How do you cover an oily patch that is fringed with charge? That is the problem posed by this site on the hemin receptor from Leptospira. Its helices display leucine, methionine and valine beside lysine, arginine and a few acidic residues, so a binder has to bury the first group without stranding the second. Our candidate is a helical minibinder of 69 residues. All the structures and binding effects here are computed predictions, and none has been measured.

Here is the target: MALGNEEIELVRASFEKVYTNKDEVAALFYSKLFELEPSYKSLFKGDMNEQGRKLMLMLRTLVSGLGDLANLVPVIQDMGKRHVKYGVQSKDYDVVGAALLATLQQGLGAEFTPKLRGLWTDIYQIVAKTAIEGSQQ

Here is the starting binder: SKEEAEKEIEEVVKKYSGGDLEKNARLRLALLKDLLEIDNKYGWTFDEVLEGVKKENPKFYEEVRKFYS

A model of the two together, with the target as the first chain:
């Protein structure tokens, strides 16, 4: 995994740009998620604005720790373990990843270069694999 | 219930208030995860959970809100 300091800064800077419009970005993410998998709508009971706030806070916190990703593994594994009791399966991480990348593409436009897309894809795959490993423990 | 949520908040505050949130990304992620779990379990907004943190430990609350606003 070639996530050096330069690559981490590219990812962090791109996320901070979309975070400027966090409420819109969160709404966009859920719109794309429900386009990909409409049955997920029933899993989100309550205020979608509040769910969006929680999502954006979690993403920002995770991105802030990318320089020490190995140190985050136990927490990410625990998140995966808890997701099992909410019915999340390994295939669900693929849908979430696709929705995330589509959201970044729309939010960043031309700034979402093939390089940046590759970096976000690699990071998401590490996070998803780690969460799946946690769910299996 | 409200009393159960406040007790869980007390436990999370005790778990994390000795740590250095500014320098420790693992603690920031773990704390947020635990607070959001209380939020989801009891149907609170994140602001209501943060108010519980403030009531339990005002000094820790000031550190927490800095990172999660």
């Amino acid at each position: 995994m070639a996530l050096g300091n330069e690559e981490i800064e590219l990812v962090r800077a791109s996320f901070e740009k979309v975070y400027t419009n966090k409420d819109e970005v969160a709404a966009l993410f859920y719109s794309k998620l429900f386009e990909l998998e409409p049955s997920y709508k029933s899993l989100f009971k309550g205020d979608m604005n509040e769910q969006g706030r929680k999502l954006m806070l979690m993403l920002r916190t995770l991105v802030s720790g990318l320089g020490d990703l190995a140190n985050l593994v136990p927490v990410i594994q625990d998140m995966g373990k808890r997701h099992v009791k909410y019915g999340v399966q390994s295939k669900d991480y693929d849908v979430v990843g696709a929705a995330l990348l589509a959201t970044l593409q729309q939010g960043l436009g031309a700034e979402f270069t093939p390089k940046l897309r590759g970096l976000w894809t690699d990071i998401y795959q590490i996070v998803a694999k780690t969460a799946i490993e946690g769910s299996q423990q | 219930s409200k009393e159960e949520a406040e007790k869980e908040i007390e436990e999370v505050v005790k778990k994390y208030s000795g740590g250095d949130l500014e320098k420790n990304a693992r603690l920031r992620l773990a704390l947020l995860k635990d607070l959001l779990e209380i939020d989801n379990k009891y149907g609170w907004t994140f602001d209501e959970v943060l108010e519980g943190v403030k009531k339990e430990n005002p000094k820790f609350y000031e550190e927490v809100r800095k990172f999660y606003s």

Each step makes one or more substitutions in the best binder so far, which we will call the working design.

## Step 1: A25Y

With A25Y, the predicted association with the target deteriorates sharply. The alanine, in binder helix 2, only grazes target G65 and L72. There may be no room for a tyrosine ring, but the variant yields no reliable model of the complex to check. We keep alanine.

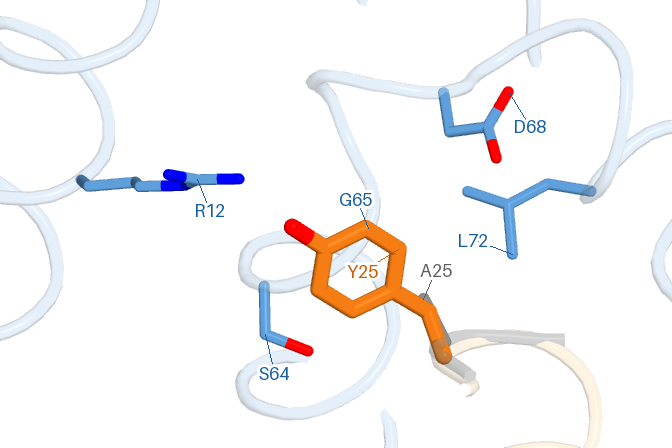
A25Y near target S64, G65 and L72, with the old side chain in gray, the new one in orange and target residues in blue. The close-ups each come from a single predicted structure, whose polar contacts are dashed; a bond that most other predictions lack is treated as absent in the text.

## Step 2: Y68F

The Y68F variant's predicted affinity is higher than the working design's. The tyrosine in binder helix 4 brushes target R53, L57 and T61, and phenylalanine still brushes the last two. Shedding the hydroxyl may suit this partly nonpolar spot, though such light contacts explain little. Y68F is carried forward.

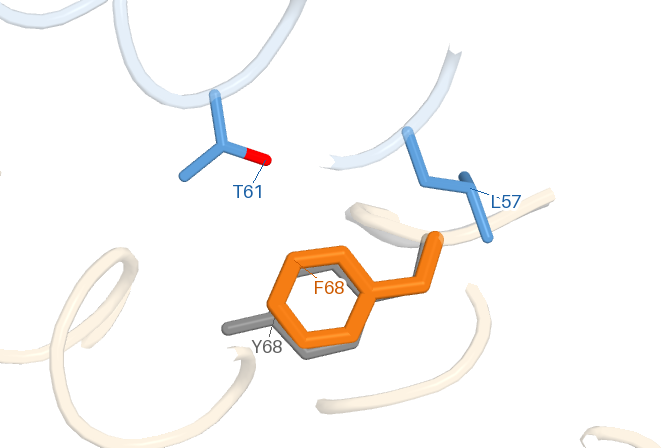
Y68F beside target L57 and T61.

## Step 3: D39S

Next comes D39S, and the computed verdict is a gain. The aspartate in binder helix 2 forms a salt bridge with target K54, but also lies close to the negative charge of target E50. Serine holds on to that lysine through a hydrogen bond, and presumably escapes the repulsion. We adopt it.

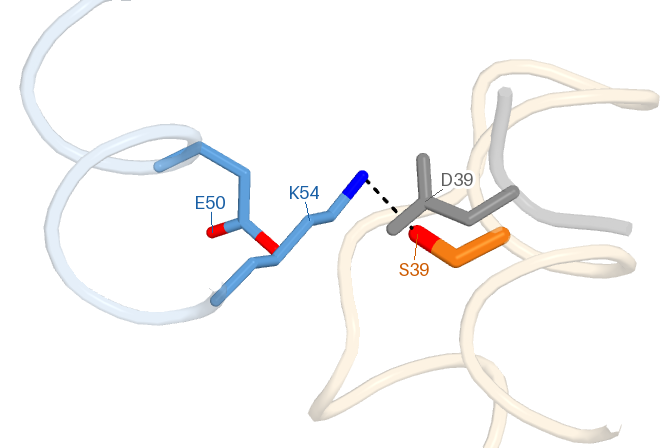
D39S with target E50 and K54.

## Step 4: R26K

Grafting R26K onto the working design leaves its modelled grip about the same. Arginine, in binder helix 2, rests against target N71 and P74, and lysine against target N71 and V75. One long, positive side chain seems to stand in for the other. Arginine stays.

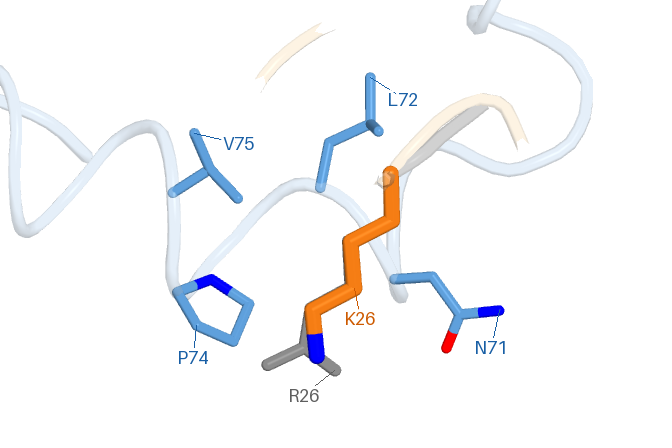
R26K near target N71, P74 and V75.

## Step 5: E6L/K33L/L36I

E6L/K33L/L36I improves predicted binding. In binder helix 2, K33 lies against target V75, D78 and M79, forming a salt bridge with the aspartate. Leucine instead meets target M58, M79 and R82, with a backbone hydrogen bond to that arginine. Nearby, binder D34 and E37 gain salt bridges to target R82 and K85 respectively, while binder L29, L32 and E37 each lose some packing.

Binder position 36 touches target K54 before and after, and position 6, in helix 1, has no lasting target contact. Leucine against two methionines is an appealing explanation, but the substitutions arrive together and we cannot divide the credit. All three are kept.

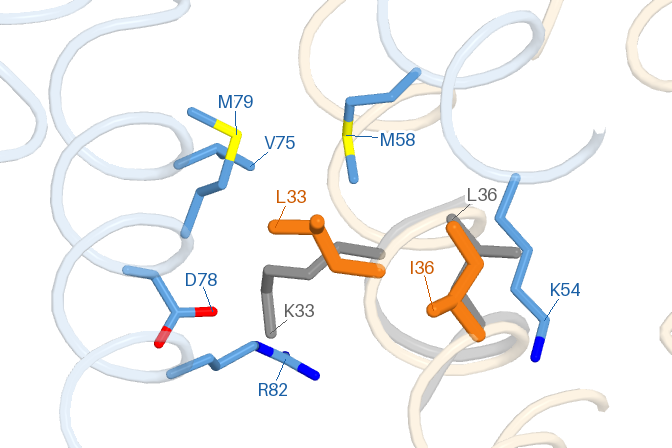
K33L and L36I among target K54, M58, V75, D78, M79 and R82.

## Step 6: R26M

When we examine predicted binding for R26M, the result is rough parity with the working design. Arginine now leans on target P74 and V75, while methionine keeps only the valine contact. A positive charge seems dispensable here, but with nothing gained, arginine remains.

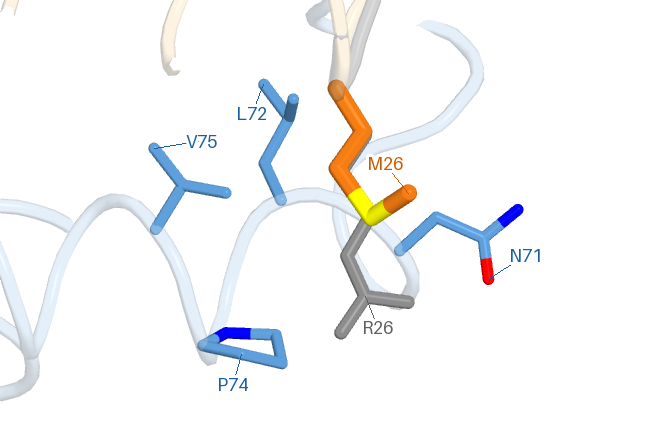
R26M beside target P74 and V75.

## Step 7: T45N

With T45N, the modelled association seems to hold. Both of these small polar side chains lie against target E50 from a binder loop, which suggests that threonine's branched shape is not essential. The working design is unchanged.

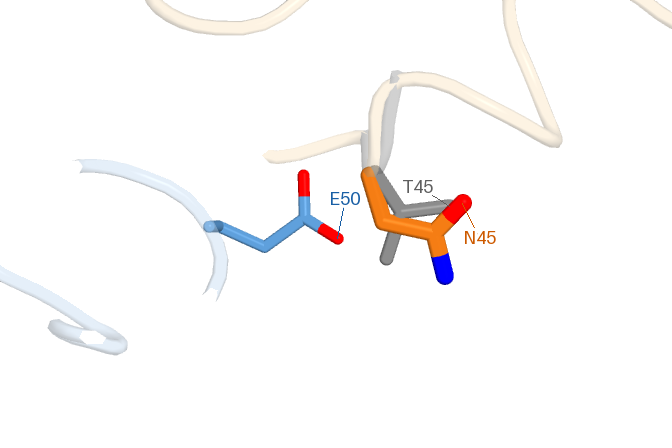
T45N next to target E50.

## Step 8: A30M

The A30M variant's expected affinity is about that of the working design. Alanine in binder helix 2 already touches target V75, and the longer methionine finds no further partner, which may be why the added bulk earns nothing. We stay with alanine.

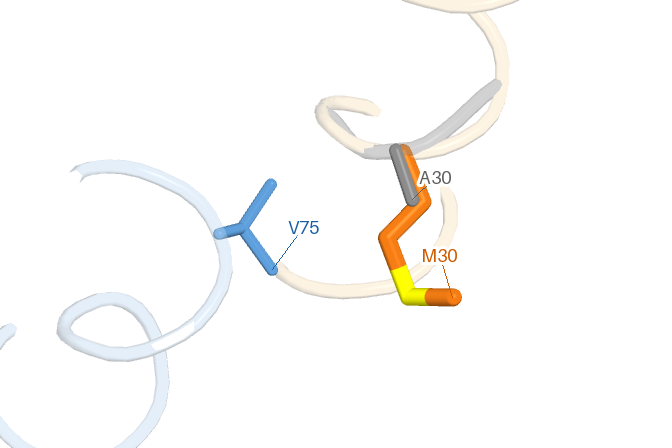
A30M with target V75.

## Step 9: E37D

For E37D, the computed verdict is neutral. Either acid in binder helix 2 forms salt bridges with target R82 and K85. Aspartate adds packing against that arginine and a hydrogen bond to target Y86, while binder L33 loses touch with target M58. The shared charge pairing apparently tolerates both lengths. Glutamate stays.

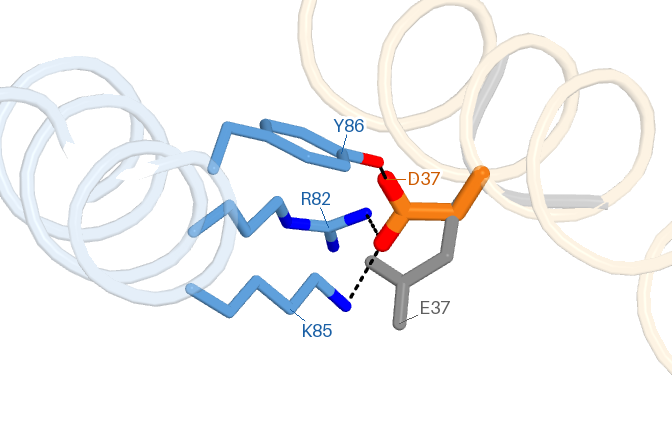
E37D near target R82, K85 and Y86.

## Step 10: R28F

Putting R28F into the working design greatly loosens its predicted grip. The arginine in binder helix 2 hydrogen-bonds to target S64. Phenylalanine cannot make that bond and settles against target T61, while binder L29 loses its contact with target L62. New backbone hydrogen bonds from binder F68 and S69 to target R53 and R60 do not appear to compensate. We retain arginine.

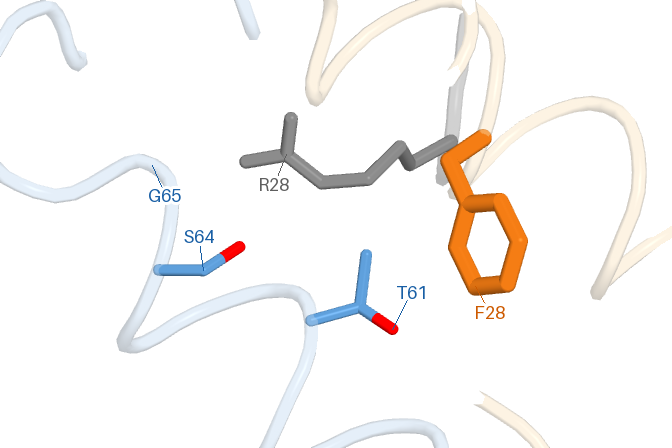
R28F beside target T61, S64 and G65.

## Step 11: N40R

N40R has essentially no effect on predicted binding. Asparagine in binder helix 2 hydrogen-bonds to target K54. Arginine gives up that bond and brings a like charge near the lysine, but reaches target Y86, so the effects may cancel. Asparagine is kept.

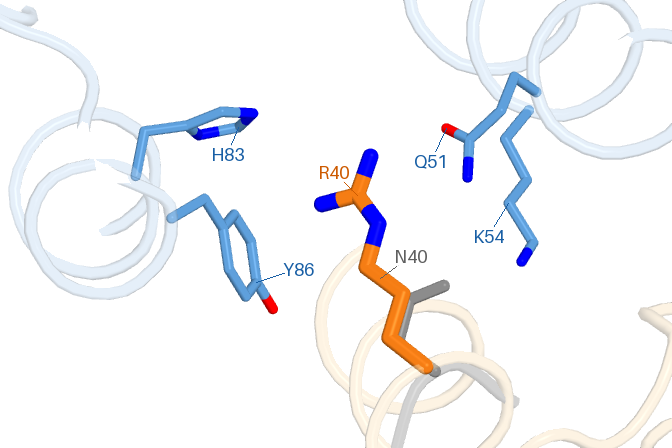
N40R among target Q51, K54, H83 and Y86.

## Step 12: R28S

Turning to R28S, we find a loss in predicted binding relative to the working design. Serine only skims target T61, and the hydrogen bond to target S64 disappears, although binder S69 gains a backbone bond to target R60. A large ring and a small polar group have now both fallen short, suggesting that this position needs reach as well as hydrogen bonding. Arginine stays.

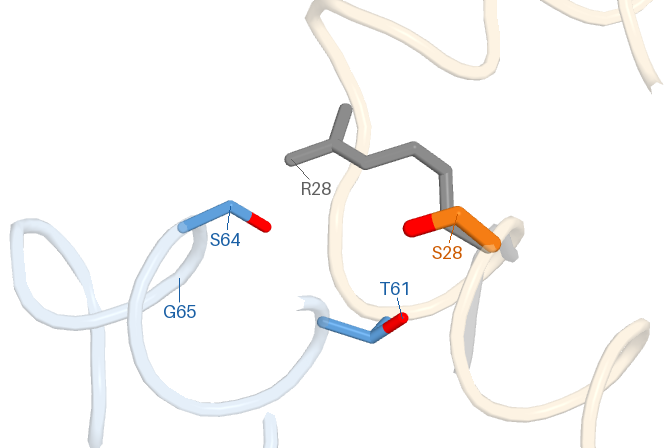
R28S with target T61, S64 and G65.

## Step 13: L33V

With L33V, the computed association holds roughly steady. Valine keeps leucine's packing against target M58, M79 and R82, but lacks the backbone hydrogen bond to the arginine. Meanwhile, binder L29 and L32 regain contact with target L72 and T61 respectively. Either aliphatic side chain seems to serve, and we continue with leucine.

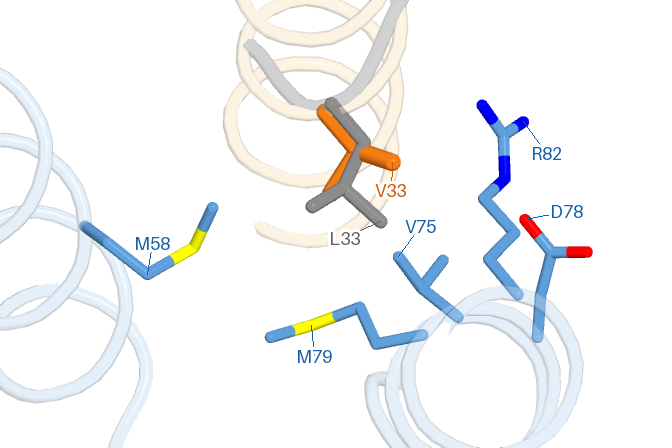
L33V near target M58, M79 and R82.

## Step 14: A25I/L29F/D34L

The predicted affinity of A25I/L29F/D34L is lower than the working design's. Binder I25 presses on target G65 and L72, which alanine only grazed. Binder F29 adds target L72 to leucine's contacts with target T61, L62 and V75. Binder L34 lies against target R82 where aspartate made a salt bridge.

Elsewhere, binder R28 loses its hydrogen bond to target S64, and binder L33 lets go of target R82. The extra packing plausibly costs too many polar interactions, though no single substitution can be blamed. None is kept.

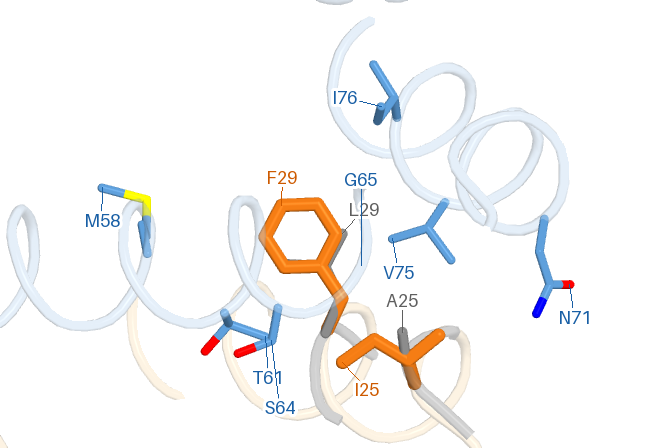
A25I and L29F among target M58, T61, S64, G65 and V75.

## Step 15: I36Q

Now I36Q, where the predicted verdict is neutral. Like isoleucine, glutamine lies along target K54, and it adds a hydrogen bond to that residue's backbone. Binder L32 also picks up target T61. The cost of taking an amide out of water may offset these additions. Isoleucine remains.

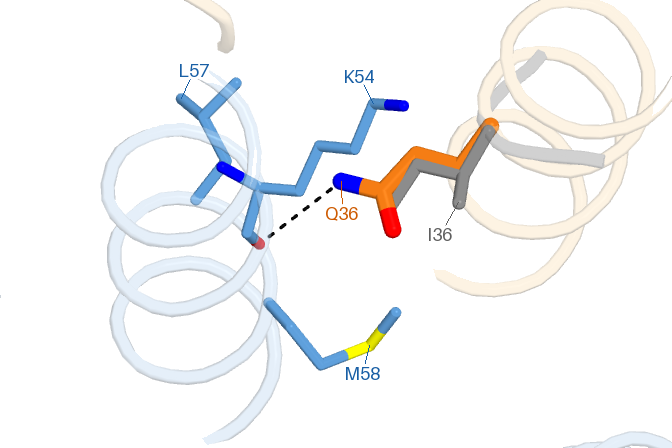
I36Q beside target K54, L57 and M58.

## Step 16: D47S

Grafting D47S onto the working design leaves its expected grip much as it was. In binder helix 3, a salt bridge with target R53 becomes a hydrogen bond, and binder S69 gains a backbone bond to target K22. A neutral polar partner may be enough for this arginine. We keep aspartate.

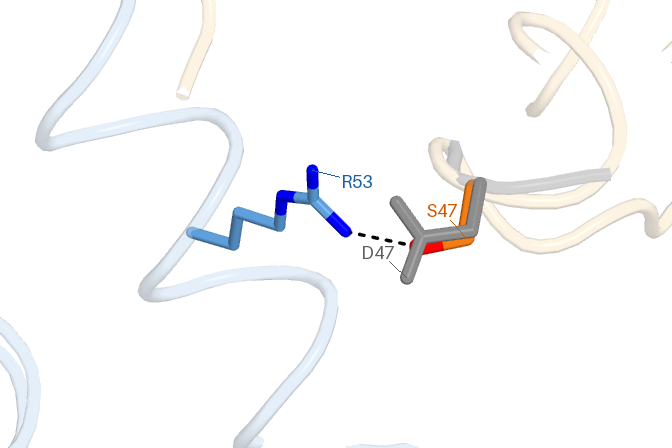
D47S next to target R53.

## Step 17: L33E/F46E/F68V

L33E/F46E/F68V severely weakens predicted binding. Binder E33 gains a salt bridge with target R82, but leaves target M58 and sits near the like charge of target D78. In binder helix 3, E46 loses the ring's packing against target R53 and L57 and puts an acid beside target E50. Its binder neighbours T45 and D47 also lose their contacts, while binder V68 rests on target L57.

Trading nonpolar packing for charge repulsion is a likely cause, although the three effects cannot be separated. We discard the set.

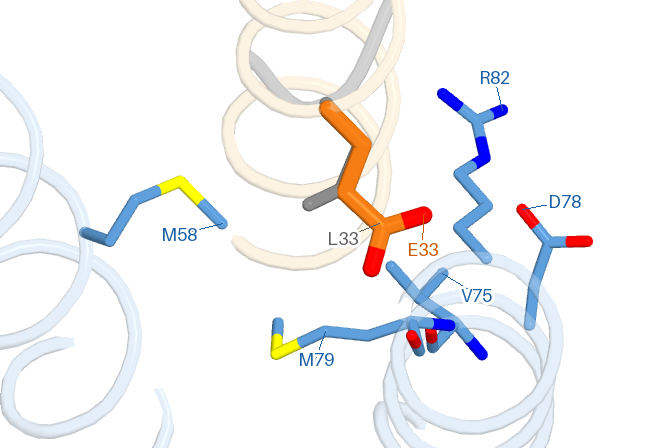
L33E among target M58, V75, D78, M79 and R82.

## Step 18: L50I

For L50I, modelled binding comes out about level with the working design. Leucine in binder helix 3 hardly reaches target R53, and isoleucine makes no persistent contact. Binder F46 loses its packing against that arginine at no evident cost. The position looks peripheral, and leucine stays.

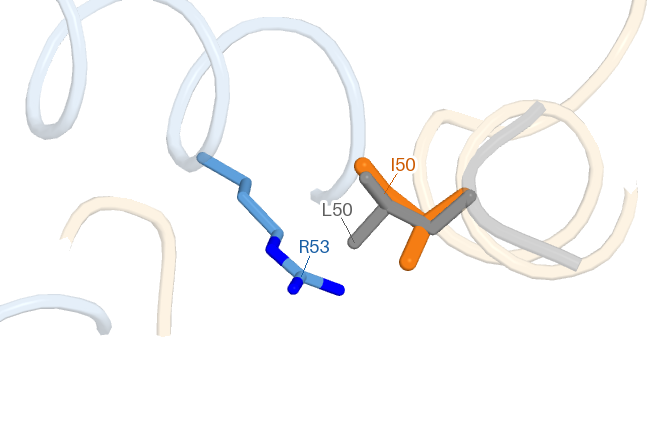
L50I near target R53.

## What the target asks for

The best design overall carries E6L/K33L/L36I/D39S/Y68F, from steps 2, 3 and 5. It is predicted to bind far better than the starting binder, and its interface is modelled with confidence.

Here is its sequence: SKEEALKEIEEVVKKYSGGDLEKNARLRLALLLDLIEISNKYGWTFDEVLEGVKKENPKFYEEVRKFFS

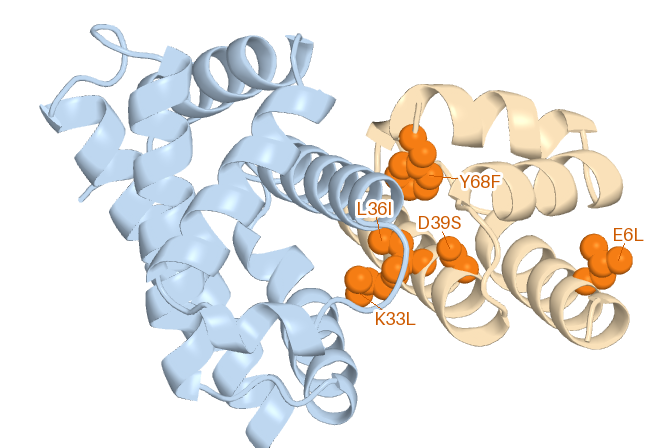
The whole final complex, with the target in pale blue, the binder in pale orange and the side chains that differ from the start as orange spheres.

The predictions favor a binder whose helix 2 lays a nonpolar face on the target. Binder L29, A30, L32 and L33 cover target L57, M58, T61, L62, V75 and M79, with leucine or valine both serving at position 33. From helix 3, binder F46 adds a ring against target R53 and L57, and at binder position 68 phenylalanine is preferred to tyrosine.

Around this core, the predictions favor well-placed polar partners. Binder R28 reaches target S64, and both replacements tried there lower predicted binding. Acids at binder positions 34 and 37 meet the positive patch of target R82 and K85, whereas position 39, near both target E50 and K54, does better with serine than aspartate. Binder positions 26, 30, 36, 40, 45, 47 and 50 tolerate the single substitutions tried, without a predicted gain.

The predictions argue against a large ring at binder position 25. Less directly, since the evidence comes from combined substitutions, they also argue against replacing nonpolar contacts with acids near target E50 and D78, and against adding bulk at the expense of hydrogen bonds and salt bridges.